# Nanobody substitutions against a tRNA methyltransferase

The target is tRNA(Phe) 7-((3-amino-3-carboxypropyl)-4-demethylwyosine(37)-N(4))-methyltransferase.

Target sequence: MEFSQYKANAMGKLEAAKSKGLVDEGVIEVLNAFNSHPDIFTTSSCAGRLQLIVLPDIGRKDSVELRKTWHRPVEFEEVKDALDNLDIPSNSIVILQGQSPIFHIACRTMELAQKFRGIVHSQGWKYSSLLTGNEDKWVVEILSANRIDNLLYREGVIDSPDDERLKFIIEESNKILVKAQARLEALEYIPSGL

Starting nanobody, numbered sequentially along the chain: QVQLQESGGGLVAAGGSLRLSCAASGNVSSIYGVGWYRQAPGKERELVASILYEDYTRYADSVKGRFTISRDNAKNTVYLAMASLKPEDTAVYYCAAISIYNQKSYKMTEKTANYWGQGTQVTVSS

Predicted complex (target, then binder):
């Protein structure tokens, strides 16, 4: 399949996802800028997220991992409400995770992919890499080192943090996401310099 | 809710300096970024300078090198230091803020700004 056909197919999928509300609004301008270049296209994106993760005890046979995900910074009341409404099994570990934005970009050539990866790395996306490649396309992952995992408590064993401590944890976790989002504008200008 | 109050405008001779202040109150921890806009008579309002999270700053080409935006987190105040002022800098200057909870765009634009001040007049005489 020709690269232009791969791109046309990906653009069709992107437009469908947009119409269903499945694309984070905070990255749409970056996606438009990337897709404006004839020799690249986006395959996936995430504006970053905050997750509340419940990891079951290893020895429990009927344990199920639980997750609550926000693709945005969160308020204290939202996290508190989620904790109150999750059916958290005894001895489970509860984690609040903050994760920066991530993008996957297909490039027509290896040379273009390496140039693109080098530029995004120089702009602070330090974990960016060339994920895969073949004669048809080369995929770059754009990723920063910005991440935080907070062990909040163990249900029934170690008490949850008090409200003041939880607010602090949430604020610091939101900062991880916001810090990476402040760098998104620079990504828009990369295609015009390729 | 966030409230913004500008101060520091006035009349100044060409080549002079002014410092504008934008004091924020209310839920100030929710502020992602602050921008200064200006609107001259008969013109559209334009972004002059912005300061985002981690002190990421941006300037309009017309003021780059002459204006400096900065933040004092202890006072919840953003400043616009204006130097080498020209008559074409005459305008009403507005402070605007965007909330971390409104993630429509990472850019400070008129459409993305959640909160606006009332404006302060800057007049540069020739």
């Amino acid at each position: 399949m020709e690269f232009s056909q791969y791109k046309a197919n990906a653009m069709g999928k992107l437009e469908a996802a947009k119409s269903k509300g499945l694309v984070d609004e905070g990255v749409i301008e970056v996606l438009n800028a990337f897709n404006s270049h004839p020799d690249i296209f986006t395959t996936s994106s995430c504006a970053g997220r905050l997750q509340l993760i419940v990891l079951p005890d290893i020895g429990r046979k009927d344990s199920v991992e639980l997750r609550k995900t926000w693709h945005r910074p969160v308020e204290f009341e939202e996290v508190k409400d989620a904790l109150d409404n999750l059916d958290i099994p005894s001895n489970s570990i509860v984690i609040l995770q903050g994760q920066s934005p991530i993008f996957h970009i297909a490039c027509r050539t290896m040379e273009l992919a390496q140039k693109f990866r080098g530029i995004v790395h120089s702009q602070g996306w330090k974990y960016s890499s060339l994920l895969t490649g073949n004669e048809d396309k080369w995929v770059v992952e754009i990723l920063s080192a910005n991440r935080i995992d907070n062990l909040l408590y163990r249900e029934g064993v170690i008490d949850s943090p008090d409200d003041e401590r939880l607010k602090f944890i949430i604020e610091e976790s939101n900062k991880i996401l916001v810090k990476a989002q402040a760098r998104l504008e620079a990504l828009e200008y990369i295609p015009s310099g390729l | 809710q966030v409230q913004l109050q500008e101060s520091g405008g006035g009349l100044v001779a060409a080549g002079g300096s002014l410092r504008l202040s934008c004091a924020a109150s209310g839920n100030v921890s929710s502020i992602y970024g602050v921008g200064w806009y200006r609107q001259a008579p008969g013109k559209e309002r334009e972004l002059v300078a912005s300061i985002l999270y981690e002190d990421y700053t941006r300037y309009a080409d017309s003021v780059k090198g002459r204006f400096t935006i900065s933040r004092d987190n202890a006072k919840n105040t953003v400043y616009l230091a204006m130097a080498s002022l020209k008559p074409e800098d005459t305008a009403v200057y507005y402070c605007a803020a965007i909330s971390i909870y409104n993630q429509k765009s990472y850019k400070m634009t008129e459409k993305t700004a959640n909160y606006w001040g009332q404006g302060t007049q800057v007049t540069v005489s020739s």

All structures and binding outcomes here come from prediction, and none is measured.

## Round 1: Tyr53→Ser

With Tyr53→Ser in CDR2, the nanobody ranks lower than the starting design, which remains the reference. A large aromatic side chain gives way to a small polar one, but neither design has a dependable pose, so contacts cannot explain the drop.

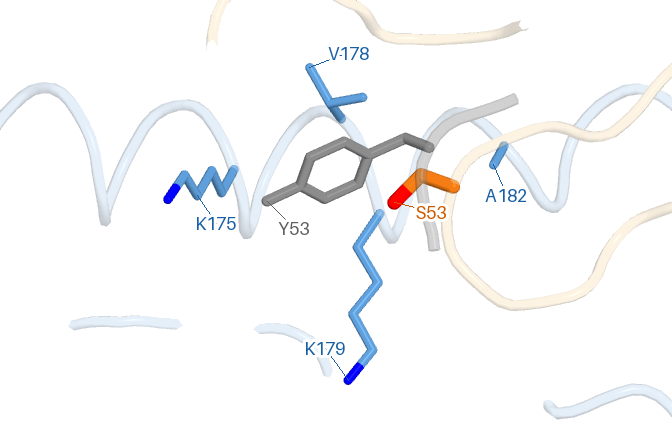
Tyr53→Ser, with the old side chain in gray, the new one in orange, and target Lys175, Val178, Lys179 and Ala182 in blue. In every panel, a dashed line is a polar contact in that particular model; the description keeps to bonds found in a majority of the models.

## Round 2: Ile100→Gln/Tyr101→His/Lys107→Arg

The CDR3 substitutions Ile100→Gln/Tyr101→His/Lys107→Arg are predicted to diminish binding and are dropped. Positions 100 and 101 become more polar, while 107 stays positive. Lost hydrophobic surface may matter, though the binder's placement remains uncertain.

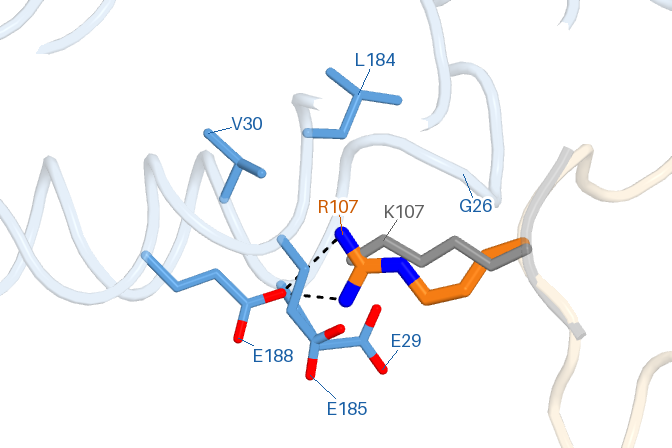
Lys107→Arg near target Glu29, Glu185 and Glu188, with the old binder laid onto the new pose.

## Round 3: Tyr56→Phe/Lys107→Pro

For Tyr56→Phe/Lys107→Pro, predicted affinity is lower, and the reference stands. CDR2 loses a hydroxyl, while CDR3 loses a charge and gains a backbone constraint. There is no trustworthy pose to show which matters.

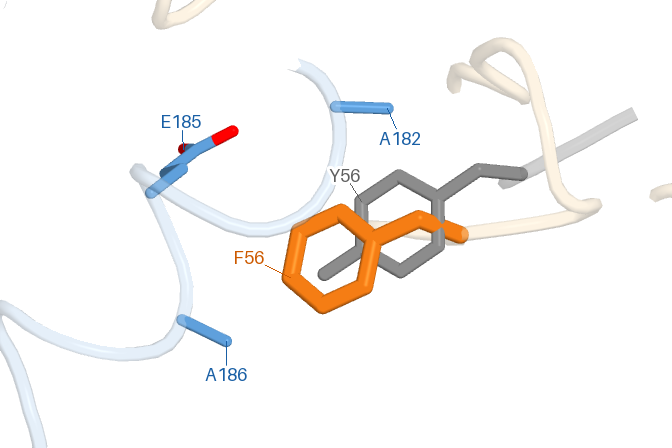
Tyr56→Phe beside target Ala182, Glu185 and Ala186.

## Round 4: Tyr53→Asn

Tyr53→Asn ranks lower and is set aside. Like serine, asparagine is smaller and more polar than tyrosine. The starting CDR2 may prefer the ring, although no reliable contacts support that inference.

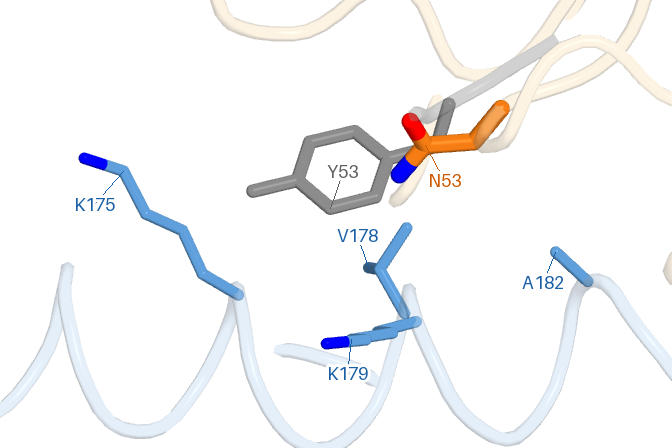
Tyr53→Asn beside target Lys175, Val178, Lys179 and Ala182.

## Round 5: Glu54→Gly/Ile100→Met

With Glu54→Gly/Ile100→Met, computed binding goes up, and this variant becomes the reference. A credible pose now emerges, in which Met100 of CDR3 rests against target Pro73, in a loop, and Val178, in a helix. Flexible, nonpolar methionine suits these hydrophobic neighbors. Gly54 in CDR2 makes no consistent contact, but removing a charge or freeing the backbone could help indirectly, so the credit stays with the pair.

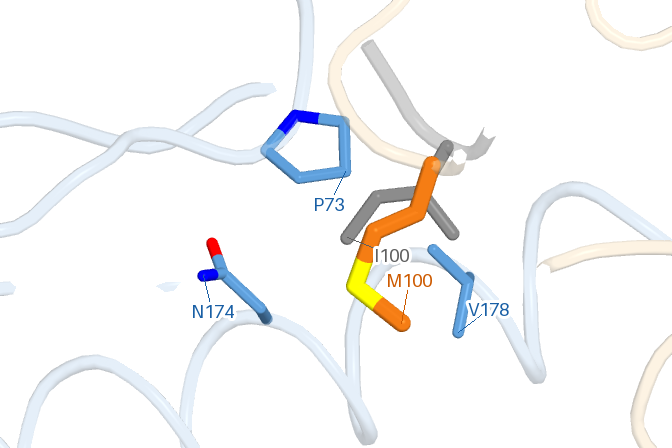
Ile100→Met beside target Pro73, Asn174 and Val178.

## Round 6: Tyr53→Thr/Arg58→Tyr

The CDR2 pair Tyr53→Thr/Arg58→Tyr ranks far lower and is discarded. In the reference, Tyr53 lies against target Lys175, Val178 and Lys179, while Arg58 forms a salt bridge with target Glu185 and a hydrogen bond to Tyr189. The variant can no longer be placed reliably. Losing the ring at 53, the charge at 58, or both could be responsible.

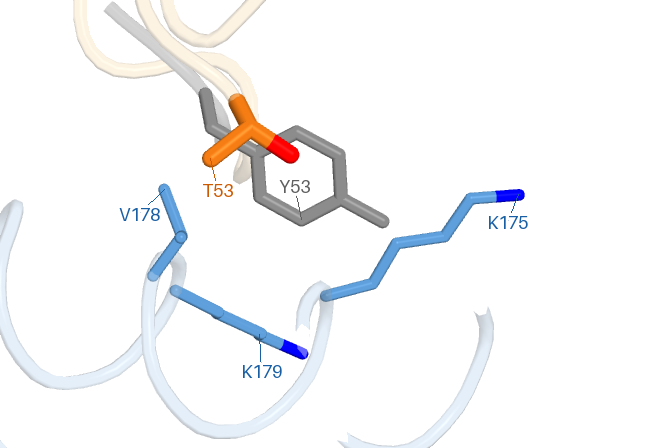
Tyr53→Thr beside target Lys175, Val178 and Lys179.

## Round 7: Ile98→Met

Ile98→Met in CDR3 is predicted to boost binding and is carried forward. Neither side chain touches the target consistently. Elsewhere, binder Tyr32 gains packing against target Gln181, and binder Ser105 gains a hydrogen bond to target Glu29. The effect therefore looks indirect, perhaps through the shape of CDR3.

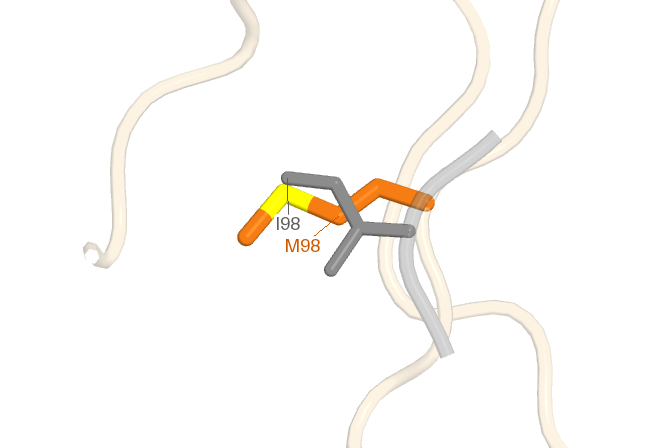
Ile98→Met, with no target residue near enough to draw.

## Round 8: Ser105→Arg

After Ser105→Arg in CDR3, computed binding goes down, so serine stays. Its hydrogen bond to target Glu29 gives way to arginine contacts with target Pro73 and Gln181. Binder Tyr106 gains a hydrogen bond to Gln181, and binder Lys107 a salt bridge with Glu29. However, binder Tyr32 loses its hold on Gln181, and Met100 leaves target Val178. The long side chain seems to rearrange the interface at a net cost.

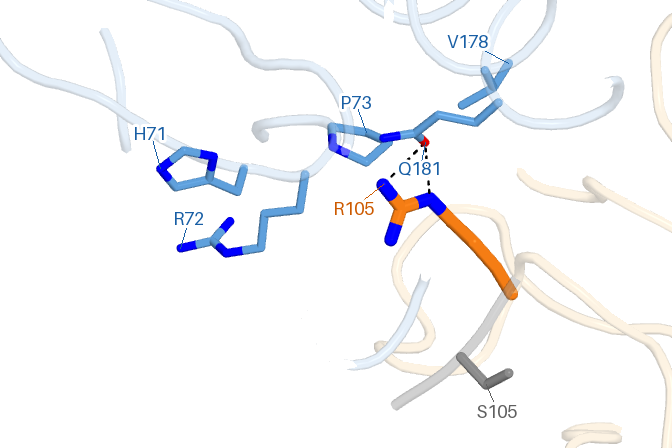
Ser105→Arg near target Pro73, Val178 and Gln181, with the old binder laid onto the new pose.

## Round 9: Tyr56→Ser/Tyr106→Leu

Tyr56→Ser/Tyr106→Leu gives lower predicted affinity and is not kept. In CDR2, Ser56 still reaches target Ala182 but lacks tyrosine's contacts with Arg183. In CDR3, Tyr106 spreads across target Glu29, Val30, Gln181, Leu184, Glu185 and Glu188, whereas leucine meets only Gly26 and Gln181. Binder Lys107 gains a salt bridge to Glu29, but binder Tyr32 and Ser105 lose contacts. The smaller side chains plausibly cover this helical surface less well.

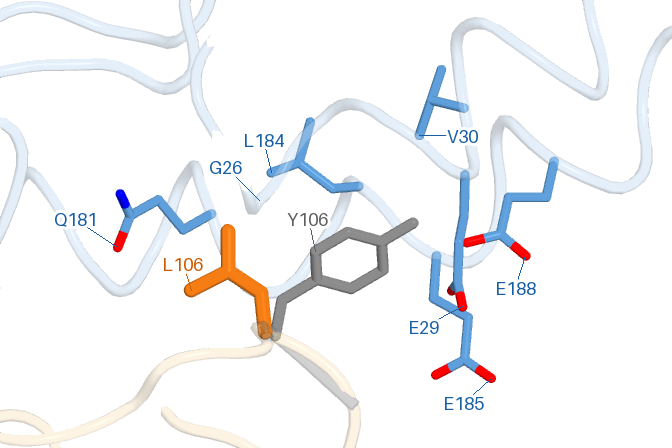
Tyr106→Leu among target Gly26, Glu29, Gln181, Leu184 and Glu188.

## Round 10: Tyr32→Val/Met100→Val

With Tyr32→Val/Met100→Val, computed binding goes down sharply, leaving the reference in place. There, Tyr32 of CDR1 covers target Val178, Gln181 and Ala182 and hydrogen-bonds to the helix backbone, while Met100 spans target Pro73 and Val178. The variant has no convincing pose. Valine is hydrophobic but may be too short at either position or both.

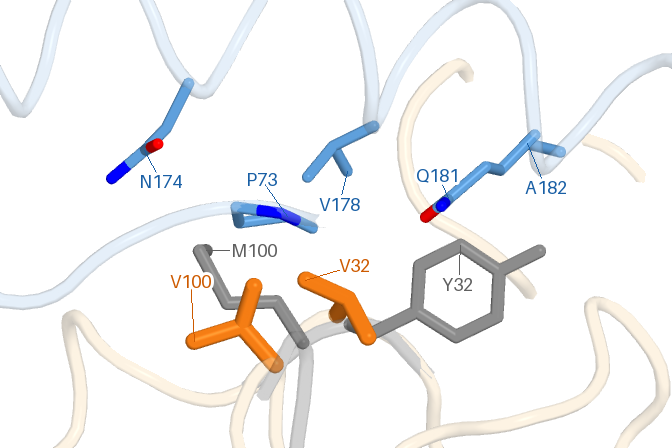
Tyr32→Val/Met100→Val laid onto the earlier design's pose, near target Pro73, Val178, Gln181 and Ala182.

## Round 11: Tyr53→Ser/Tyr106→Phe

Tyr53→Ser/Tyr106→Phe ranks higher and becomes the reference. Phe106 gives up tyrosine's hydrogen bond to target Glu188 and settles against Gly26, Ala47, Gln181 and Leu184, a largely nonpolar patch suited to a plain ring. Ser53 keeps only the packing against target Val178. Binder Tyr101 gains a hydrogen bond to target Asn174, and Lys107 a salt bridge with target Glu29. Meanwhile, Tyr32 parts from target Gln181, and Arg58 loses its hydrogen bond to target Tyr189.

Since Tyr53→Ser alone ranks lower in round 1, Phe106 may drive the gain, but the backgrounds differ and its effect is not isolated.

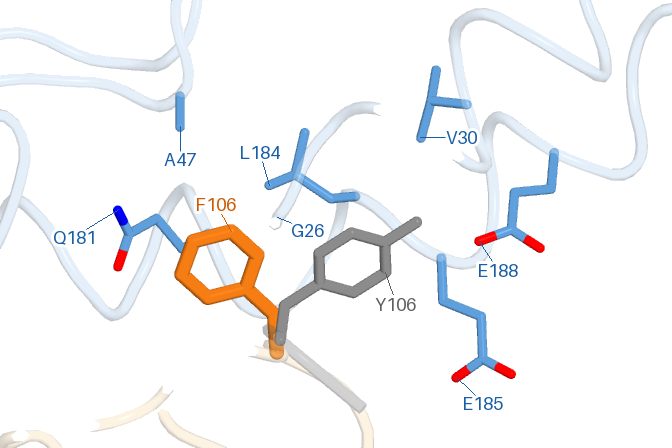
Tyr106→Phe among target Gly26, Ala47, Gln181, Leu184 and Glu188.

## Round 12: Ile31→Leu/Asn102→Lys/Gln103→Leu

For Ile31→Leu/Asn102→Lys/Gln103→Leu, predicted affinity is higher, and all three enter the reference. Positions 31 in CDR1 and 102 in CDR3 have no lasting target contact before or after. Leu103 newly grazes target Val178 and Gln181, but the contacts do little to explain the gain.

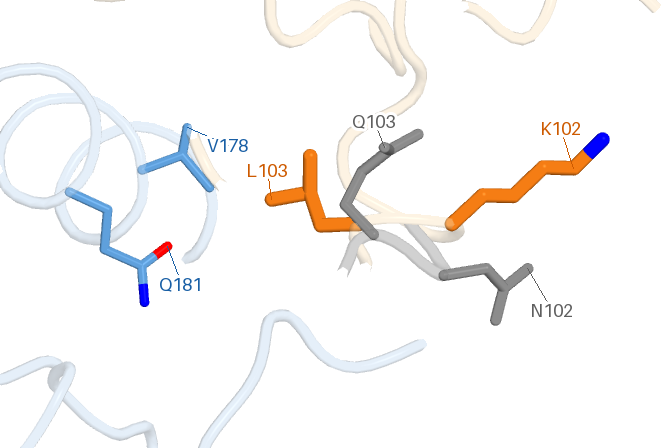
Asn102→Lys/Gln103→Leu with target Val178 and Gln181.

## Round 13: Ser29→Phe/Tyr32→Asp/Ser53→Trp

Ser29→Phe/Tyr32→Asp/Ser53→Trp is predicted to diminish binding greatly and is dropped. In the reference, Ser29 of CDR1 brushes target Glu171 and Lys175, Tyr32 covers target Val178 and Ala182, and Ser53 touches Val178 and hydrogen-bonds to the backbone of target Lys179. The variant lacks a well-defined pose. Aspartate would put a charge against nonpolar surface, and the new rings could crowd the helix, but these effects cannot be separated.

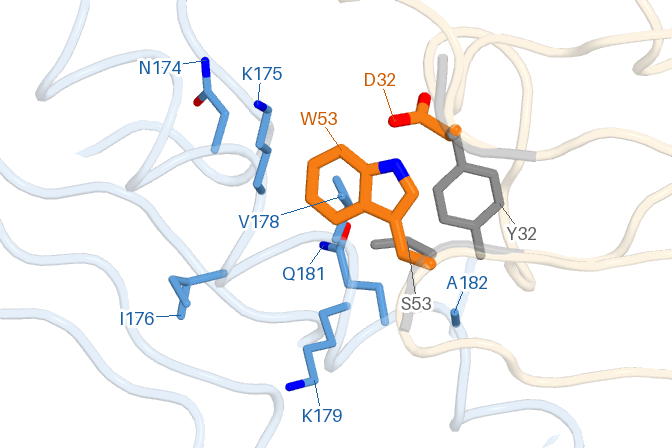
Tyr32→Asp/Ser53→Trp laid onto the earlier design's pose, near target Lys175, Val178, Lys179 and Ala182.

## Round 14: Arg58→Lys

Arg58→Lys in CDR2 leaves computed binding about level, and the reference keeps arginine. Lysine preserves the salt bridge with target Glu185 but no longer lies against Tyr189, and binder Tyr56 loses contact with target Ala186. Positive charge appears to matter more here than exact shape.

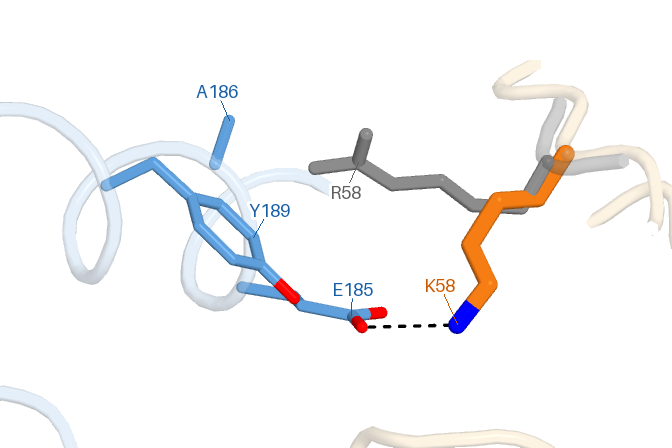
Arg58→Lys beside target Glu185, Ala186 and Tyr189.

## Round 15: Asn114→His

With Asn114→His in CDR3, predicted affinity is essentially unchanged, so the reference stands. Neither residue engages the target consistently, which fits the neutral result.

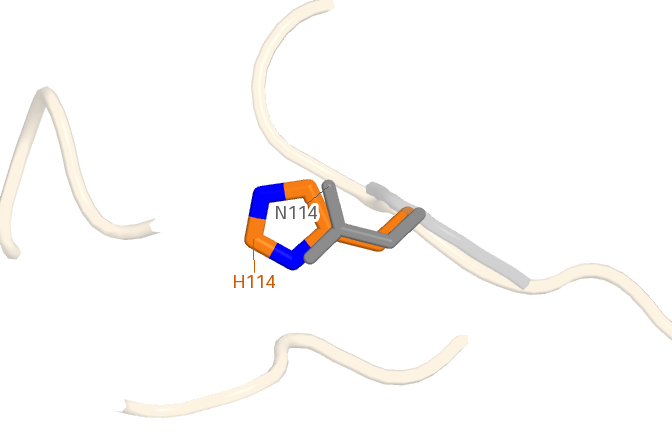
Asn114→His, with no target residue close enough to show.

## The final design and what the target favors

The best design is the round 12 variant, which ranks far higher than the start and has a moderately confident predicted interface. It carries Ile31→Leu/Tyr53→Ser/Glu54→Gly/Ile98→Met/Ile100→Met/Asn102→Lys/Gln103→Leu/Tyr106→Phe.

Final sequence: QVQLQESGGGLVAAGGSLRLSCAASGNVSSLYGVGWYRQAPGKERELVASILSGDYTRYADSVKGRFTISRDNAKNTVYLAMASLKPEDTAVYYCAAMSMYKLKSFKMTEKTANYWGQGTQVTVSS

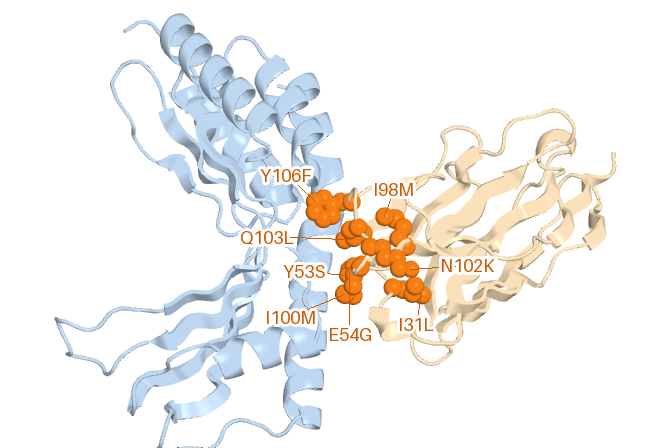
The final complex, with the target in pale blue, the binder in pale orange and side chains that differ from the start as orange spheres.

The predictions favor aromatic and long nonpolar side chains over the target's helical surface around Val178 and Ala182 and its neighboring loops. Binder Tyr32, Leu52 and Tyr56 gather around Ala182, and the small Ser53 fits beside Val178. Binder Met100 and Tyr101 reach target Pro73 and Asn174, while Phe106 covers the patch at target Gly26, Ala47 and Leu184.

They also favor positive charges facing the target's glutamates: arginine or lysine at binder position 58 for Glu185, and Lys107 for Glu29 and Glu188. Methionine is preferred to isoleucine at 98 despite making no consistent contact.

The predictions disfavor arginine at 105, along with combinations that shrink 32 and 100, strip the rings from 56 and 106, remove the charge at 58, or pair an acidic 32 with bulky rings at 29 and 53. Most of these lessons come from grouped substitutions, so they are firmer for the combinations than for any single position.